The target was a tetratricopeptide repeat protein from Candidatus Peregrinibacteria.

Target sequence: MMAERAPQDVSATDVEIECLQEHLRAVYGDSERGGPVLARLGDALCQAGRLQEALGRYEAAAGHLRTTNQMHEHDDVLRRISEVRELLRKRQSTPGQTIEEGAE

Starting nanobody, numbered sequentially along the chain: EVQLLESGGGLVQPGGSLRLSCAASGRTSSILLMGWFRQAPGKGREFVATITKRRGSAYYGDSVKGRFTISRDNSKNTAYLQMNSLRAEDTAVYYCAAPSSSRYPVIEPESYDYWGQGTQVTVSS

Backbone model:
Amino acid sequence: MMAERAPQDVSATDVEIECLQEHLRAVYGDSERGGPVLARLGDALCQAGRLQEALGRYEAAAGHLRTTNQMHEHDDVLRRISEVRELLRKRQSTPGQTIEEGAE
Amino acid sequence: EVQLLESGGGLVQPGGSLRLSCAASGRTSSILLMGWFRQAPGKGREFVATITKRRGSAYYGDSVKGRFTISRDNSKNTAYLQMNSLRAEDTAVYYCAAPSSSRYPVIEPESYDYWGQGTQVTVSS
């Protein structure tokens, strides 16, 4: 325990994703608190370009928000789901464009 | 319920180095990340760096990347900022900060609830 922990240089969004994943773990089993955390995790994953993961988190968020009657947040998440699905559809429809922009 | 105390500031010549410390006390188990901001006279608080508690993931502001390194020692509830290749524009009061809950974006001062009193860093030419 004497040595300092060496840092892992990441993006700001990667830091935020890590903190949200820890927050989600901390509220395990609490659907009312879990829904909003899942929605925010979806947002961060979108910002990181991780669209399939974001979609999964939004879909889970929508289920929790509906079950706990948090309908303003639920409606917002449904809009985001639609946006992410459209972005995924466009990426499949233009694979050449995606390859050029991603510079693999 | 969390107190942050910075130390290690001082006067240094351009090109020099300083190491800042931020000791956390109180209910520190709830801290998921710690960050550094700085404020030059007449300016707003500028993001410097942040580090997560669990994985030690670090992010740096563009003006300091490559020159500053953030690190932590969880056994002491302390974060460190190693500042190398210091320049006159690095002159500022440096603040340690931590959020009370997961807040975003992490580069915004408004996302942080606990603040230290600050430590002065002066880089004189």

All structures and effects described here came from computational prediction and may not match real binding.

## Variant 1

The binder's Arg54 was swapped to His and Gly56 to Ala, both in CDR2. Arg54 had formed a salt bridge with target Glu22 and a backbone hydrogen bond with Arg5, while lying near the like-charged Arg25. Gly56 had bonded to the backbone of target Gln8.

The pair was predicted to be neutral. Ala56 kept its bond, whereas His54 only rested against Glu22. Relief from repulsion may have offset the lost bonds.

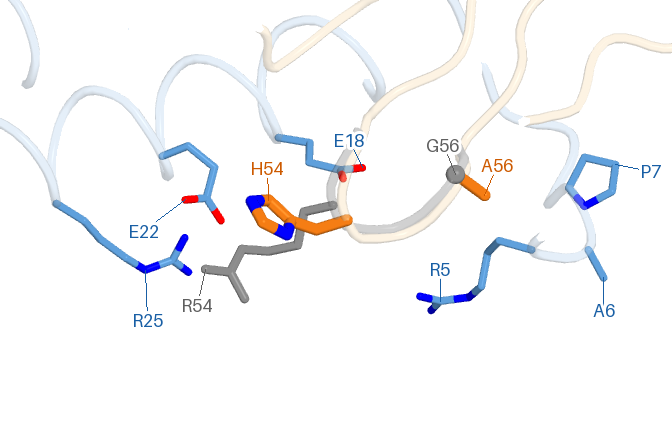
Arg54 to His and Gly56 to Ala near target Arg5, Glu22 and Arg25, with old side chains gray, new ones orange and target residues blue. Each close-up shows one of several predicted models, with close polar atoms joined by dashes; some don't hold up in repeat predictions, and the text doesn't count them.

## Variant 2

Thr52 in CDR2, which touched target Val15 and hydrogen-bonded to Glu18, was changed to Arg. This variant underperformed badly in silico, and the model could not place it reliably. Despite the acid nearby, Arg was probably too long for the space.

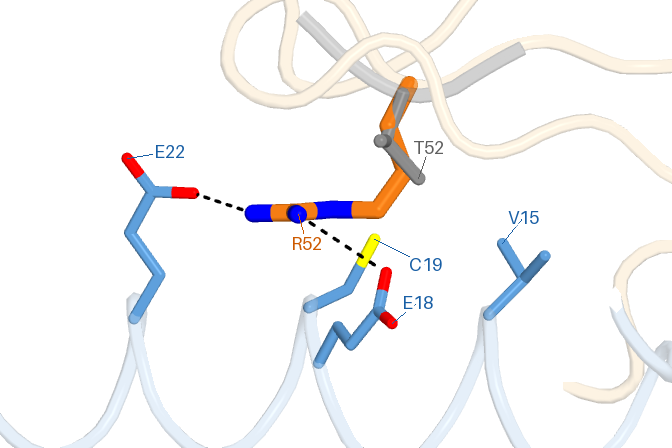
Thr52 to Arg beside target Val15, Glu18 and Cys19.

## Variant 3

Two CDR2 swaps came together, Arg55 to Glu and Ser57 to Val. Arg55 had lain against target Glu18, its backbone bonding to that residue and Arg5. Ser57 had touched target Val10 and hydrogen-bonded to Glu18.

The combination was predicted to impair binding, and its docking was uncertain. Either an acid beside Glu18 or the loss of the serine hydroxyl could have been responsible.

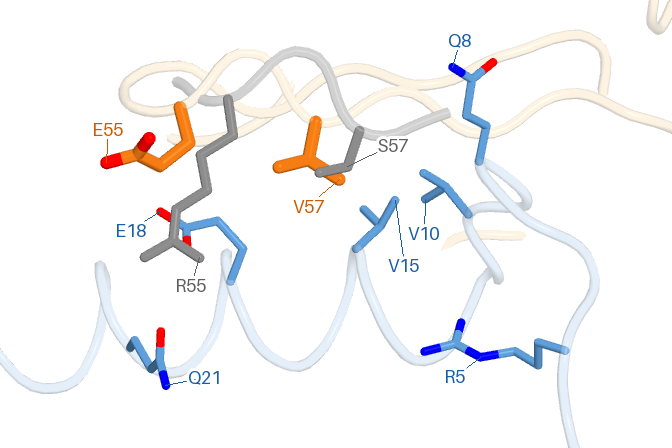
Arg55 to Glu and Ser57 to Val near target Val10 and Glu18.

## Variant 4

In CDR3, Ser102 became Asn. The serine had touched target His23 and hydrogen-bonded to the backbone of Cys19. Predicted binding was essentially unchanged. Asn kept those contacts, bonded to His23 and reached Leu20, so extra contacts did not guarantee a gain.

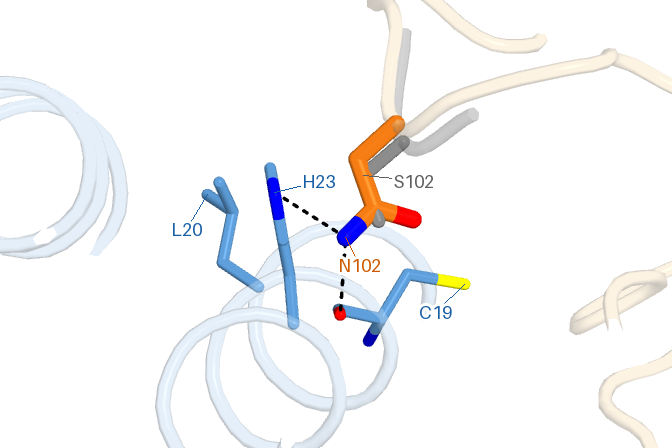
Ser102 to Asn with target Cys19, Leu20 and His23.

## Variant 5

Arg55, whose backbone bonded to target Arg5 and Glu18, was replaced by Lys. The variant matched the reference in silico. Lys lost the Arg5 bond but stayed against Glu18, suggesting that another long, positive side chain served equally well.

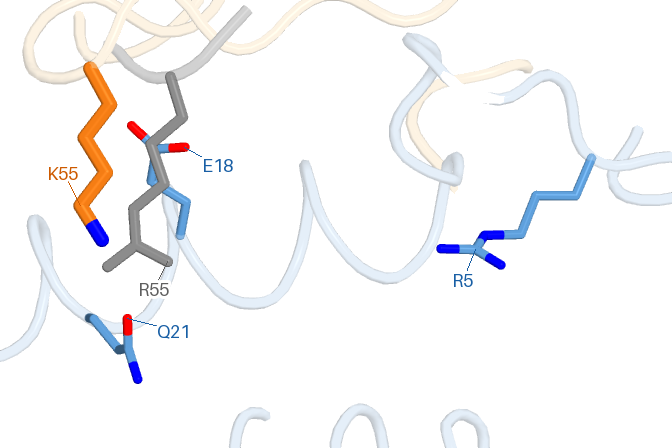
Arg55 to Lys near target Arg5 and Glu18.

## Variant 6

The same Arg55, lying against target Glu18, was changed to Asp. This was predicted to be strongly deleterious, and no dependable arrangement emerged. Together with the Glu and Lys results, it pointed to repulsion between an acid here and Glu18.

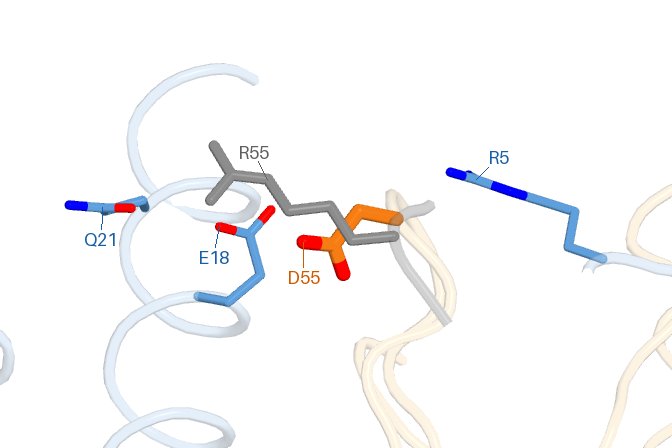
Arg55 to Asp near target Glu18 and Gln21.

## Variant 7

Arg54 to His was tested alone, altering the residue between target Glu22 and Arg25. The predicted effect was neutral. His again touched Glu22 without a salt bridge, so that charge pair appeared dispensable.

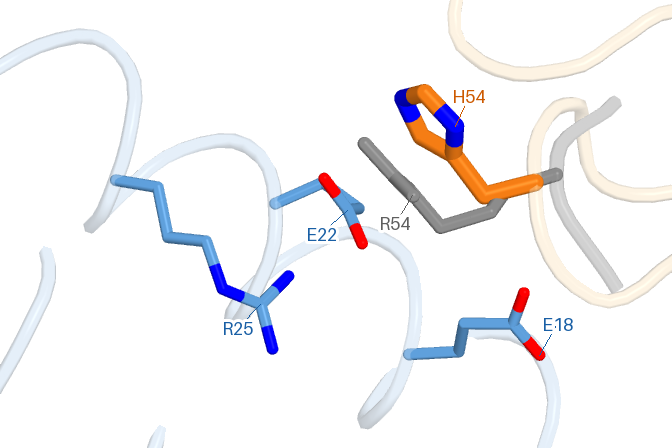
Arg54 to His beside target Glu22 and Arg25.

## Variant 8

Ser102, next to target Cys19 and His23, was swapped to Phe. The variant outperformed the starting design in silico and became the reference. The ring lay across target Glu22, His23 and Ala26, while binder Tyr104 gained hydrogen bonds to His23 and the Cys19 backbone. Broader coverage of the helix and a better-seated Tyr104 may both have helped.

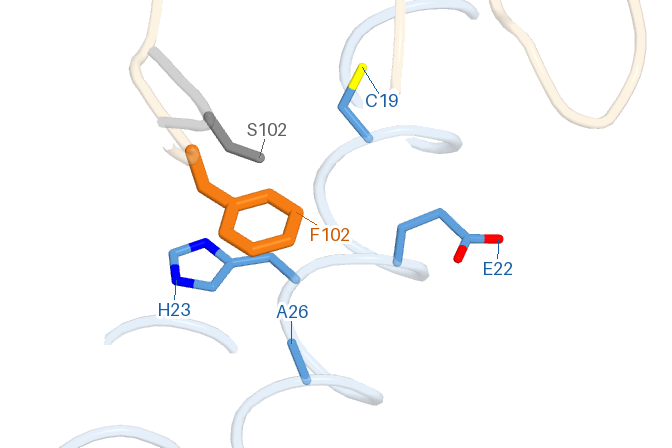
Ser102 to Phe with target Glu22, His23 and Ala26.

## Variant 9

Ser57 to Arg was combined with Phe102 to Leu. Ser57 had hydrogen-bonded to target Glu18, and Phe102 had covered Glu22, His23 and Ala26.

The variant was predicted to bind much more weakly. Arg57 formed a salt bridge with Glu18, but Leu102 touched only Cys19 and His23, and binder Tyr104 lost both new hydrogen bonds. Those losses may have outweighed the bridge, though neither swap was tested alone.

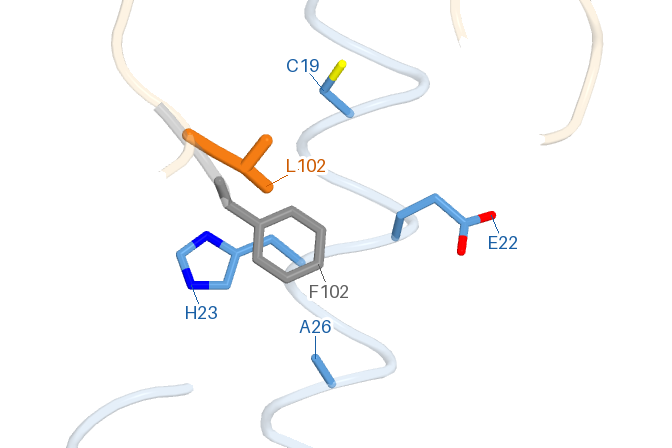
Phe102 to Leu near target Cys19, Glu22 and His23.

## Variant 10

Thr52, hydrogen-bonded to target Glu18, was replaced by Asn. The swap was predicted to destabilize the complex severely, leaving the binder's position uncertain. In these surroundings, Asn may have been unable to reproduce the threonine's fit.

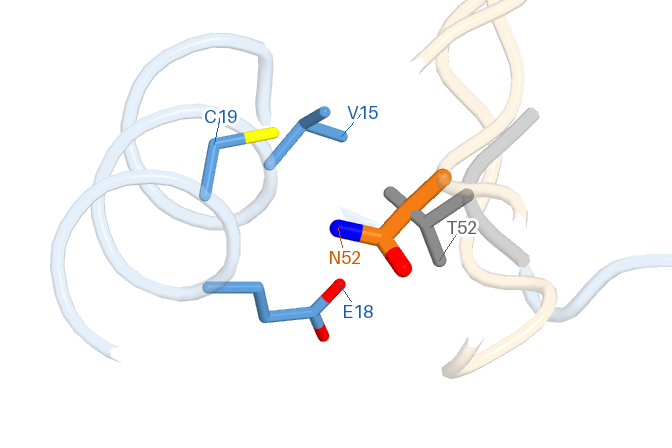
Thr52 to Asn beside target Val15 and Glu18.

## Variant 11

Pro105 in CDR3, which only grazed target Glu16 and Arg40, became Arg. This was predicted to improve binding and was carried forward. Arg105 merely brushed Glu16, so its own contacts did not explain the gain. Removing proline may have let the loops resettle: binder Leu32 moved from target Cys19 toward His23, and Phe102 left Glu22 and Ala26.

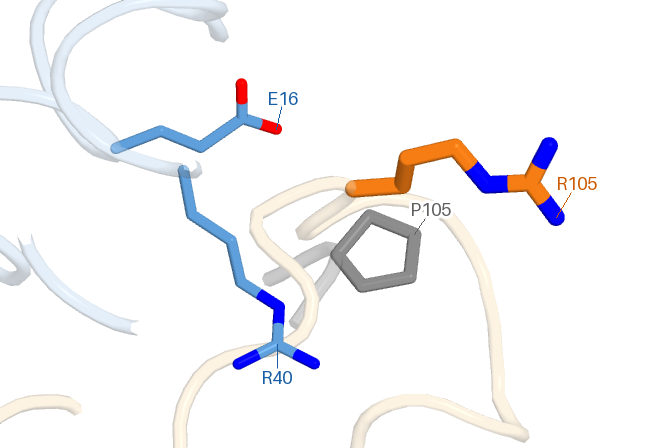
Pro105 to Arg near target Glu16 and Arg40.

## Variant 12

Leu32 in CDR1 was swapped to Met, and Val106 in CDR3 to Ile. Leu32 had touched target Glu22 and His23. Val106 had sat against Ala12, Val15 and Glu16, with a backbone hydrogen bond to Glu16.

The pair underperformed in silico. Both new residues kept those contacts, but binder Thr50 lost target Val15 and binder Tyr60 lost target Asp9. Either swap might have nudged the binder out of place.

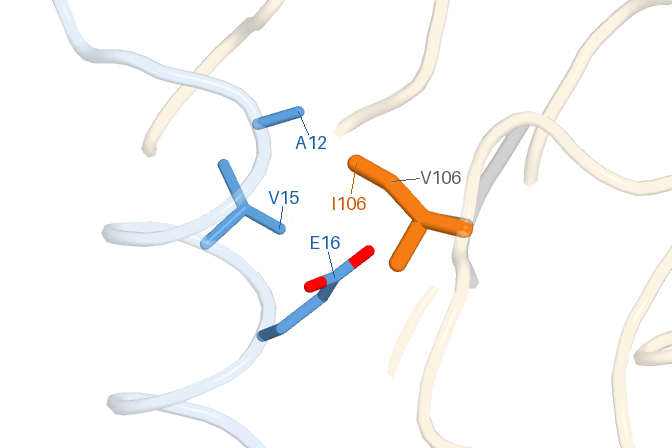
Val106 to Ile against target Ala12, Val15 and Glu16.

## Variant 13

Val106, nestled against target Ala12, Val15 and Glu16, was changed to Arg. A large loss of binding was predicted. Arg made no lasting contact with the target, even with Glu16 close by, which suggested a site suited to a compact, nonpolar group.

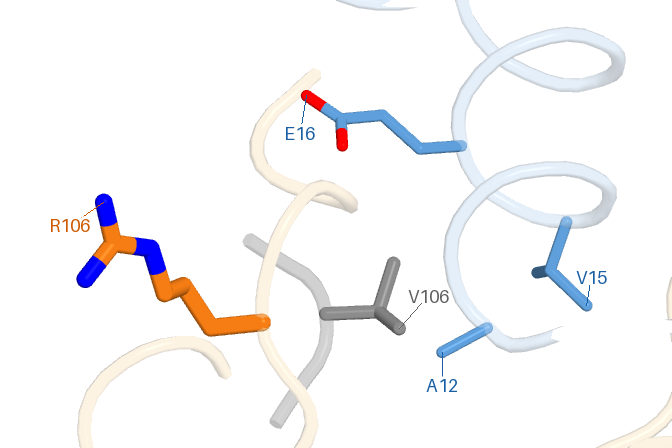
Val106 to Arg near target Ala12, Val15 and Glu16.

## Variant 14

Leu32 to Phe was paired with Thr52 to Asn. Leu32 had touched target Glu22 and His23, while Thr52 had contacted Val15, Glu18 and Cys19 and hydrogen-bonded to Glu18.

Together they were predicted to stabilize the complex, giving a new reference. Phe32 kept the leucine's partners, and Asn52 touched Cys19 and bonded to Glu22 instead. Asn52 had been strongly unfavorable in variant 10, so its effect apparently depended on context, perhaps on Phe32, Arg105 or both.

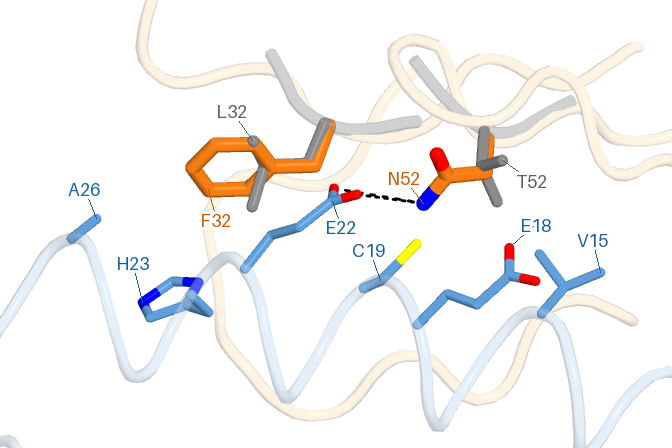
Leu32 to Phe and Thr52 to Asn near target Cys19, Glu22 and His23.

## Variant 15

Phe32 was returned to Leu, and Phe102 became Met. Phe32 had touched target Glu22 and His23, and Phe102 by now lay against His23, Pro36, Val37 and Arg40.

These swaps were predicted to be deleterious. Leu32 retained only His23. Met102 moved onto target Glu16, Cys19 and Leu20, the very contacts that binder Tyr104 lost. Displacing the tyrosine was a plausible cause, although losing Phe32 could also have mattered.

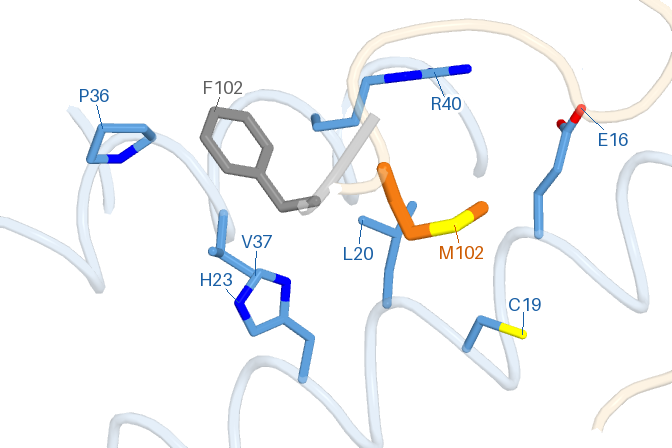
Phe102 to Met among target Glu16, Cys19, Leu20 and Arg40.

## Variant 16

Val106, now touching target Ala12 and Glu16, was swapped to Tyr. The variant fell far below the reference in silico and could not be docked with confidence. Like Arg, the ring was probably too bulky for this spot.

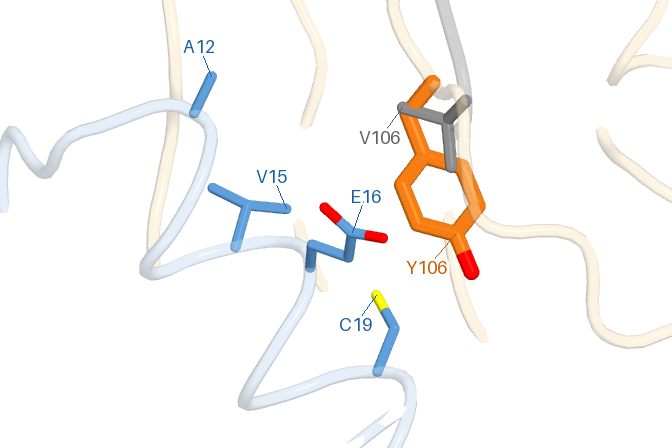
Val106 to Tyr near target Ala12 and Glu16.

## Variant 17

Phe102, in contact with target His23, Pro36, Val37 and Arg40, was changed back to Ser. The reversal was predicted to be neutral, and the reference kept Phe. Ser touched only Val37, but binder Arg105 no longer sat near the like-charged target Arg40. That relief may have compensated, or the ring may have mattered less after the intervening swaps.

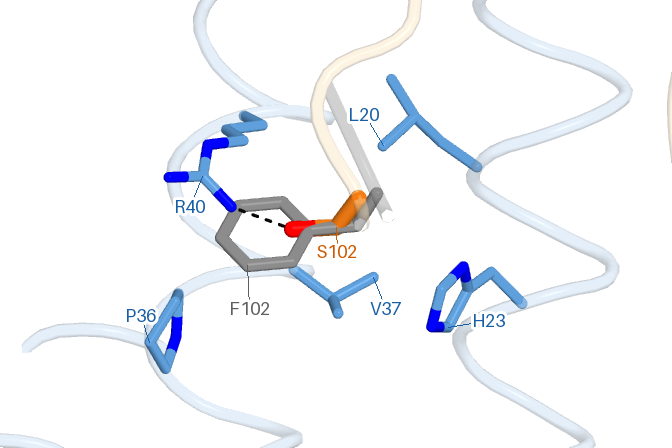
Phe102 to Ser near target His23, Val37 and Arg40.

## Variant 18

Arg55, whose remaining partner was target Glu18, was again swapped to Lys. Predicted binding held steady. Lys kept that contact, consistent with the two basic residues being interchangeable here.

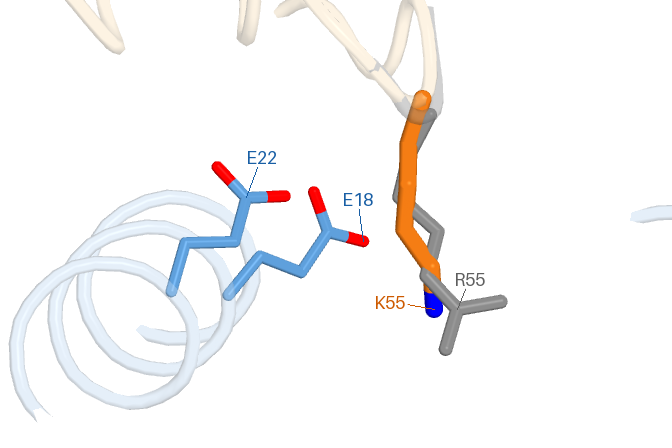
Arg55 to Lys near target Glu18 and Glu22.

## The final design

Variant 14 was the best overall, carrying Leu32 to Phe, Thr52 to Asn, Ser102 to Phe and Pro105 to Arg. It far outperformed the starting nanobody in silico, though its modelled interface was only moderately certain.

Final sequence: EVQLLESGGGLVQPGGSLRLSCAASGRTSSIFLMGWFRQAPGKGREFVATINKRRGSAYYGDSVKGRFTISRDNSKNTAYLQMNSLRAEDTAVYYCAAPSSFRYRVIEPESYDYWGQGTQVTVSS

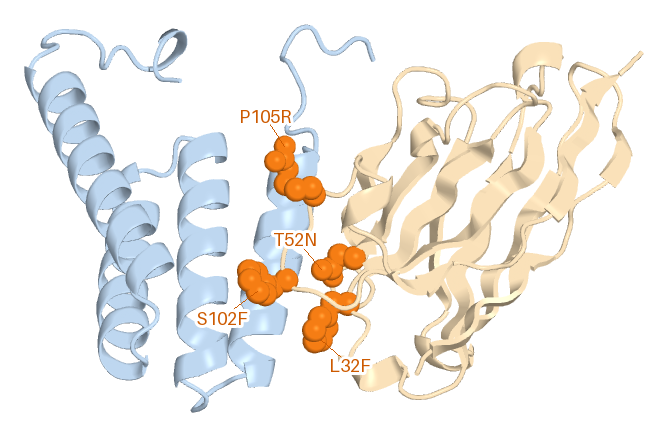
The final complex, with the target pale blue, the binder pale orange and side chains that differ from the start as orange spheres.

The predictions favored a binder that covered the target's helical face from Ala12 to His23. Tyr104, never itself varied, spanned target Glu16, Cys19, Leu20 and His23, while Leu33 touched Cys19 and Tyr59 met Ser11 and Ala12. Beside Ala12 and Glu16, the model preferred a compact Val at binder position 106.

Around target Glu18 and Glu22, the predictions favored Arg or Lys at binder position 55 and a small hydrogen-bonding residue at 52. Ser57 supplied another bond to Glu18, and position 54 accepted Arg or His. Asn52 was favored only in a design that also had Phe32, against target Glu22 and His23, and Arg105 in place of proline. Phe102 helped early, but Ser later did about as well.

The modelled results argued against an acid at binder position 55, Arg at 52 and large side chains at 106, and more tentatively against swaps that unseat Tyr104. On this acidic helix, added positive charge appeared to be no substitute for fit.